# Nanobody edits at an acidic loop of a CBS domain protein

A glutamate in a loop near the target's N-terminus marked this site, with aromatic and positively charged side chains of the starting nanobody gathered around it. The target was a bacterial CBS domain-containing protein. All structures and binding effects here were predicted by computer, and none was measured.

Target sequence: MEIGEIVELVMEREVPTVSEACSLEAVMNTMHSFQHSRLVYVVNEKKELTGTISLDMLVRHILPHKFEPRIHPRRLLGMVTHETARDIMLKKPVTATEDEDVELVLKRMIDANVKEIAILNSKRKVITDLTMLDLLKSLPDL

Starting nanobody: EVQLVESGGGLVQAGGSLRLSCVASGITVEESYLAWYRQPPGNERDWVATIYKDRTKYADSVKGRFTVSRDNAKNTLYLQMNSLEPEDTATYYCWDRFNLIWGQGTLVTVSS

Co-folded model of the target and the binder:
Amino acid sequence: MEIGEIVELVMEREVPTVSEACSLEAVMNTMHSFQHSRLVYVVNEKKELTGTISLDMLVRHILPHKFEPRIHPRRLLGMVTHETARDIMLKKPVTATEDEDVELVLKRMIDANVKEIAILNSKRKVITDLTMLDLLKSLPDL
Amino acid sequence: EVQLVESGGGLVQAGGSLRLSCVASGITVEESYLAWYRQPPGNERDWVATIYKDRTKYADSVKGRFTVSRDNAKNTLYLQMNSLEPEDTATYYCWDRFNLIWGQGTLVTVSS
Repeated sequence: MEIGEIVELVMEREVPTVSEACSLEAVMNTMHSFQHSRLVYVVNEKKELTGTISLDMLVRHILPHKFEPRIHPRRLLGMVTHETARDIMLKKPVTATEDEDVELVLKRMIDANVKEIAILNSKRKVITDLTMLDLLKSLPDL
Repeated sequence: EVQLVESGGGLVQAGGSLRLSCVASGITVEESYLAWYRQPPGNERDWVATIYKDRTKYADSVKGRFTVSRDNAKNTLYLQMNSLEPEDTATYYCWDRFNLIWGQGTLVTVSS
């Protein structure tokens, strides 16, 4: 079974996407708009996938006072508002293509400890996201 | 520059038919992930139909009545709407997922 078969079966949904140049506030707003997603996908000017930002990564970056206890909240906000999605993103996101085997992609996700994955075309444009549950529900033997 | 321009909207009586067009520039519709959305007056934008490669998907509310298609030579996306109902009244938008671009929309009004 190939990933493309799962892509055909899943419900049409928006993929949480931001540009590399967007502010961290815009990243938070995008993440808030997608109730079930813990990832935001980052694209360059050509709309090619270049990174991901998880909620965990965003929290660690916004709340540095756990590691720098003398930062006042107003100063912290000023630091955050100058950074972009490109500045904090994970630059080697785990991805797959439609012609890959579902079981091999599941193993890749497990090994990388990720629960969501972007499915890309040959130009690194995002076709959709898929969850591990989306892949598990497709397996005939359960 | 990527642009999507919708046309073909108008007033039609319930039970009637209408074909919407979305002319694309800066992309090739054959290679694109394209969709129709609609925004009823005073409501949020709802997904209607998607076409990508040889695959099409439809919202449950339009299955069997609407058909999405494209003409690669004219670089145009179509939405054929049959058996129209007053609930189909909305501004219809085309959407390019790969470039994250919306068209300007075309208004469809279905009278009872």

Residues are numbered sequentially along each chain, without an antibody numbering scheme. Each round edited the parent, meaning the best nanobody so far.

At the start, the target's Glu12 formed salt bridges with binder Lys57 and Arg97. Nearby, the target's hydrophobic Ile127 lay against binder Tyr33, Tyr52 and Phe98, while its Glu98 paired with binder Lys53 and Arg55.

## The aromatic residues around Ile127

Round 1 combined Tyr33Trp in CDR1 with Phe98His in CDR3, and predicted binding fell far below the parent's. Tyr33 had hydrogen-bonded to target Glu12, and Phe98 had covered target Lys125, Val126 and Ile127. The variant could not be placed reliably. Tryptophan's bulk or histidine's polarity may have been responsible, but the edits were not separated.

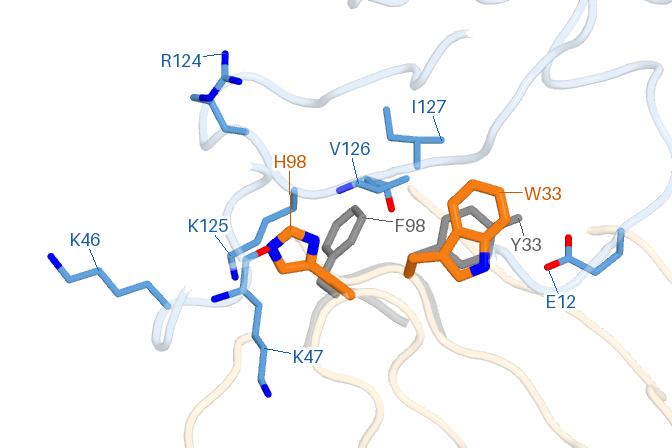
Tyr33Trp and Phe98His overlaid on the parent's pose near target Glu12 and Ile127, with old side chains gray, new ones orange and target residues blue. These views use one predicted model apiece and draw its polar contacts as dashes; a bond that most other predictions lack is treated as absent in the text.

Round 2 built Tyr52Ser, in CDR2, from the same parent and gave a much weaker predicted binder. The tyrosine had rested against target Ile127, and with serine no dependable binding position emerged. So short a side chain probably left that hydrophobic surface uncovered.

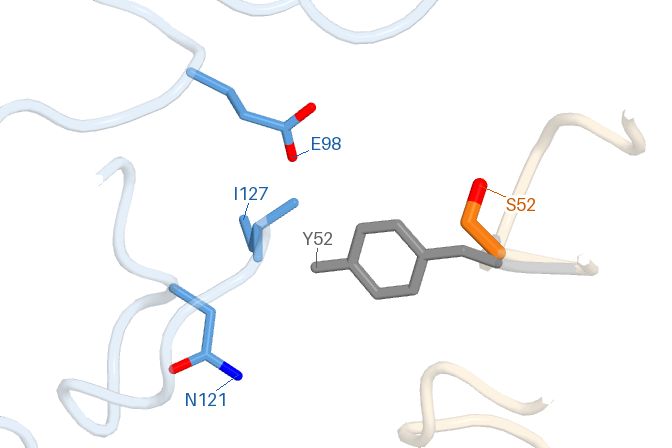
Tyr52Ser overlaid on the parent's pose, with target Glu98, Asn121 and Ile127.

Round 3 tried Tyr33Ile, and the predicted call was far better. Isoleucine gave up the hydrogen bond to target Glu12 but kept contact with Ile127. Elsewhere, binder Tyr37 gained a hydrogen bond to target Glu14, and Tyr52 gained one to target Glu98. Binder Thr50 shifted from target Glu12 to Met11, while Lys57 lost contacts with target Val7 and Glu8. The smaller side chain may have let the whole face settle differently. This variant became the parent.

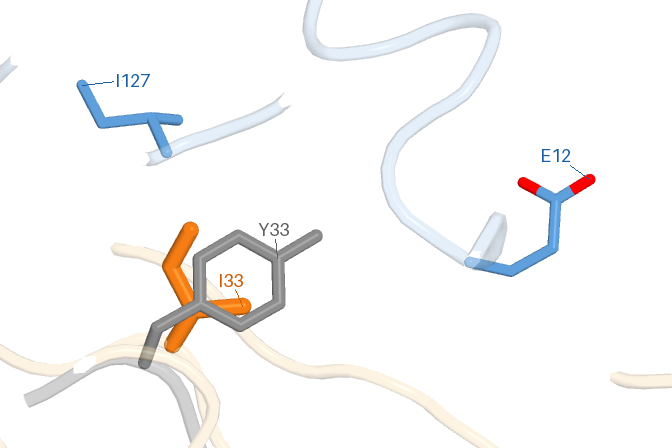
Tyr33Ile beside target Glu12 and Ile127.

## The loop backbone and its neighbors

Round 4 made Arg97Gln in CDR3, and predicted binding strength was lower than the parent's. Arginine had hydrogen-bonded to the backbone of target Met11, Arg13 and Ile127, whereas glutamine only grazed Val15, Val126 and Ile127. Binder Thr50 and Lys57 found new contacts with target Met11, but Tyr37 lost its bond to target Glu14. Glutamine probably lacked the reach and the spread of hydrogen-bond donors to replace arginine.

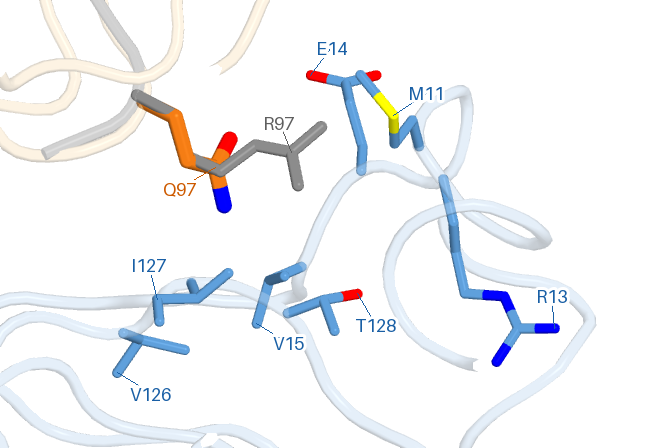
Arg97Gln among target Met11, Arg13, Val15, Val126 and Ile127.

Round 5 paired Ile33Leu with Arg97Tyr, producing a far weaker binder in the prediction. Its position on the target was uncertain. Leucine changed the branching of the side chain against target Ile127, and tyrosine removed the arginine that bonded to the backbone. Round 4 made the latter a plausible cause, though neither edit was tested alone.

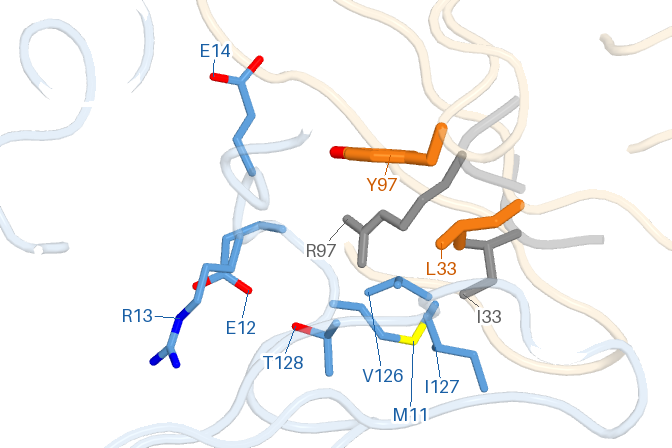
Arg97Tyr and Ile33Leu near target Met11, Glu12, Arg13 and Ile127.

## CDR2 and the acidic edge

Round 6 joined Arg55Glu in CDR2 with Asn99Tyr in CDR3, and the computed call was far worse. Arg55 had formed salt bridges with target Glu8 and Glu98, and Asn99 had hydrogen-bonded to target Lys125. The variant had no trustworthy placement. A negative charge between two glutamates would be expected to repel them, but this round could not apportion the loss.

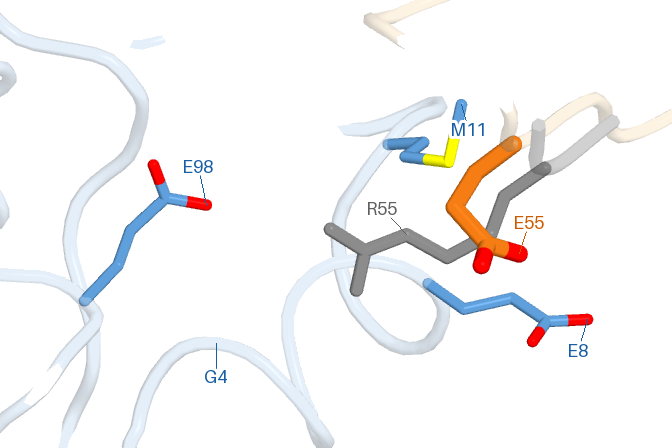
Arg55Glu with target Gly4, Glu8, Met11 and Glu98.

Round 7 introduced Ile33Met together with Thr56Ile in CDR2, and modelled binding rose above the parent's. Methionine kept the contact with target Ile127 and also reached Met11, as a longer, flexible hydrophobic chain can. Thr56 had only brushed target Met11, and Ile56 made no lasting contact. Binder Phe98 lost its contact with target Asn121. The new packing suggested a role for Met33, but neither edit was isolated. Both were carried forward.

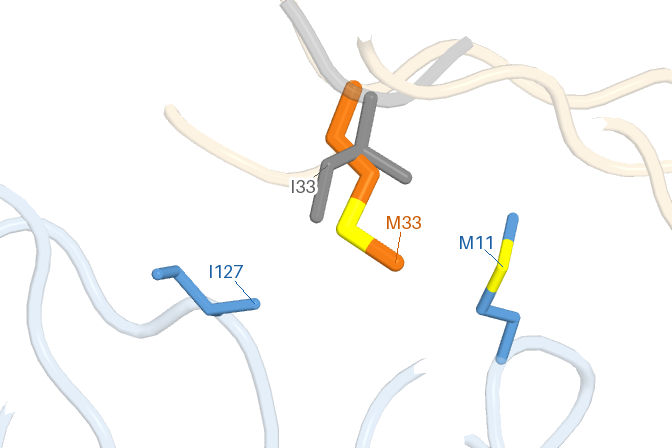
Ile33Met with target Met11 and Ile127.

## The rim in CDR3 and CDR1

Round 8 built Asn99Tyr alone into the new parent, and it was predicted to be neither stronger nor weaker. A hydrogen bond to target Lys125 gave way to ring packing against the same residue, apparently an even trade. Although the parent had changed, this pointed toward Arg55Glu as the trouble in round 6. Asn99 was retained.

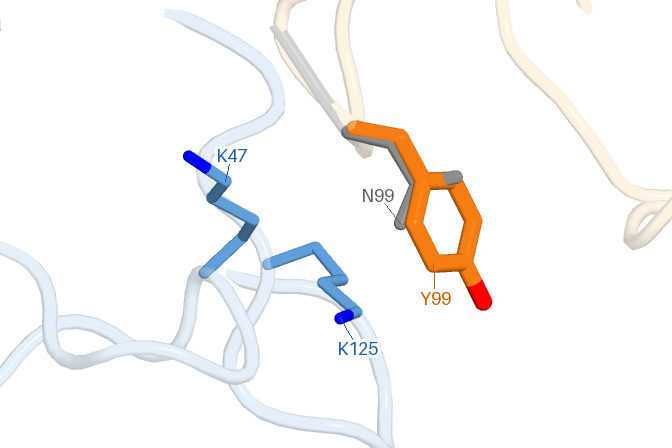
Asn99Tyr near target Lys47 and Lys125.

Round 9 tried Ser32Asn in CDR1, and the predicted call was no real difference. Neither side chain made a persistent contact with the target, so exchanging one small polar residue for another probably had little to act on. The parent stayed the same.

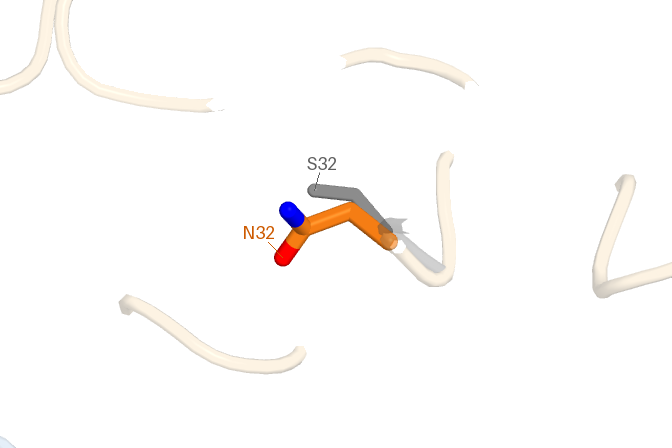
Ser32Asn, with no target residue close enough to draw.

## The CDR2 face over Met11 and Glu98

Round 10 made Thr50Ile in CDR2, and predicted binding was stronger than the parent's. Threonine had touched target Met11, while isoleucine lay against both Met11 and Glu12. It kept threonine's branched shape but replaced the hydroxyl with a larger nonpolar group, which likely suited the methionine and the carbon stem of the glutamate. The edit was adopted.

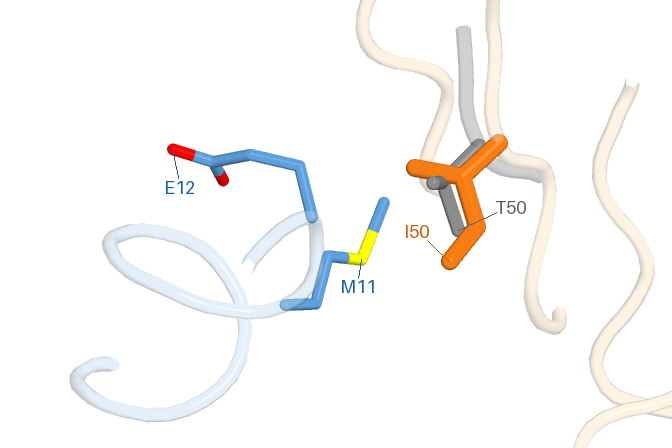
Thr50Ile against target Met11 and Glu12.

Round 11 built Tyr52Gln from that parent, giving a much weaker modelled binder. Tyr52 by then hydrogen-bonded to target Glu98 and pressed against both Glu98 and Ile127. The glutamine variant found no convincing position. An amide can donate hydrogen bonds, but it probably could not replace the ring's broad surface.

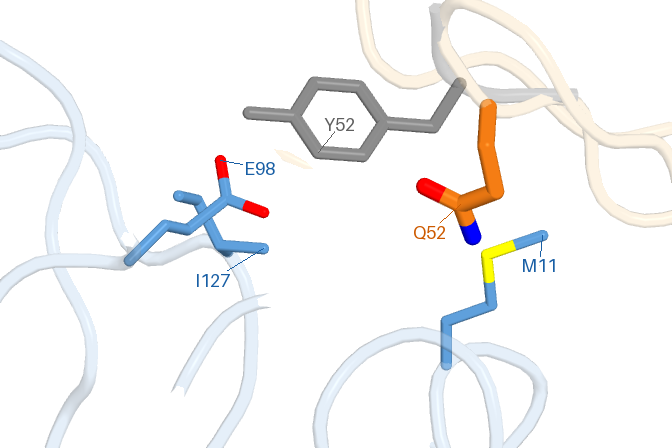
Tyr52Gln overlaid on the parent's pose, with target Met11, Glu98 and Ile127.

Round 12 tried Tyr52Asn, and the computed call was far worse. Again the complex could not be modelled with confidence. Asparagine is shorter than glutamine and even less likely to span target Glu98 and Ile127. Taken with serine and glutamine, it suggested that polarity alone was insufficient here.

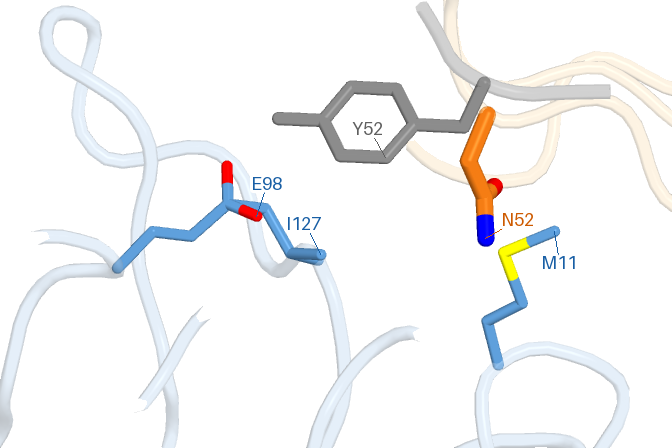
Tyr52Asn overlaid on the parent's pose, with target Met11, Glu98 and Ile127.

Round 13 made Arg55Lys, and predicted binding was about level with the parent's. Lysine still lay along target Glu8 and Met11, but lost arginine's contacts with Gly4 and its salt bridge to Glu98. Those bonds therefore seemed dispensable, perhaps because a long, positive side chain remained beside the acidic surface. The parent kept its arginine.

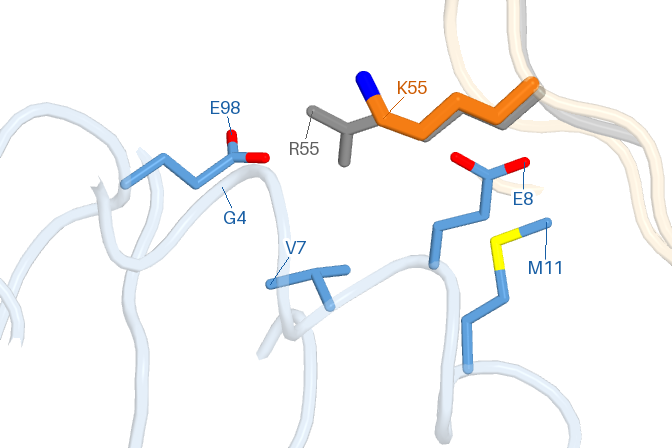
Arg55Lys near target Gly4, Glu8, Met11 and Glu98.

## CDR3 at Lys125 and the loop backbone

Round 14 built Asn99Phe from the parent, and it was the weaker predicted binder. The hydrogen bond to target Lys125 was replaced by packing, and binder Lys57 lost its bond to the backbone of target Glu8. Tyrosine had made the same trade at Lys125 without penalty, in an earlier parent. Its hydroxyl may have suited this charged rim better, but the contacts did not settle that.

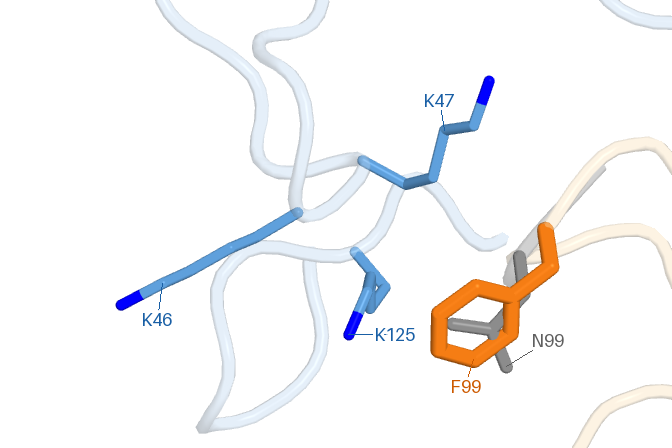
Asn99Phe near target Lys46, Lys47 and Lys125.

Round 15 tried Arg97Phe, and the predicted call was far worse, with no reliable placement on the target. A phenyl ring cannot supply arginine's hydrogen bonds to the backbone of target Met11, Arg13 and Ile127. Their loss was the likely cause, consistent with the glutamine and tyrosine variants.

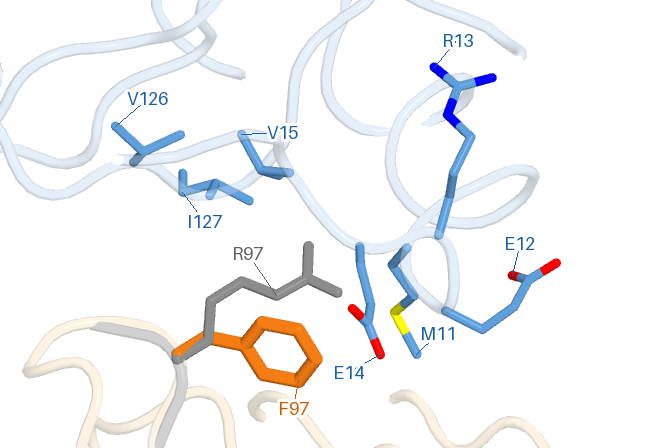
Arg97Phe overlaid on the parent's pose near target Met11, Arg13 and Ile127.

## The whole interface

The best design was the round 10 variant, which differed from the start by Tyr33Met, Thr50Ile and Thr56Ile. Its interface was modelled with confidence, and its predicted binding was far better than the starting nanobody's.

Final nanobody: EVQLVESGGGLVQAGGSLRLSCVASGITVEESMLAWYRQPPGNERDWVAIIYKDRIKYADSVKGRFTVSRDNAKNTLYLQMNSLEPEDTATYYCWDRFNLIWGQGTLVTVSS

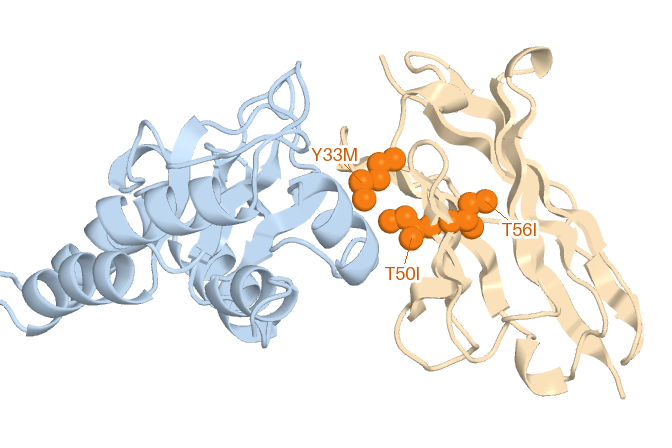
The final complex, with the target pale blue, the binder pale orange and the changed side chains as orange spheres.

The predictions favored hydrophobic packing over target Met11 and Ile127, surrounded by hydrogen-bond donors and positive charge. Binder position 33 did better with an aliphatic side chain than with tyrosine, and position 50 preferred isoleucine to threonine. Position 52 favored tyrosine, spanning target Ile127 and Glu98, and position 97 favored arginine, bonding to the target backbone. Position 55 accepted arginine or lysine beside the glutamates. Binder Lys57 at target Glu12 and Phe98 over target Ile127 remained part of the interface, though neither was edited alone.

The predictions argued against smaller polar residues at binder position 52, replacing Arg97, phenylalanine at 99 and, less directly, negative charge at 55.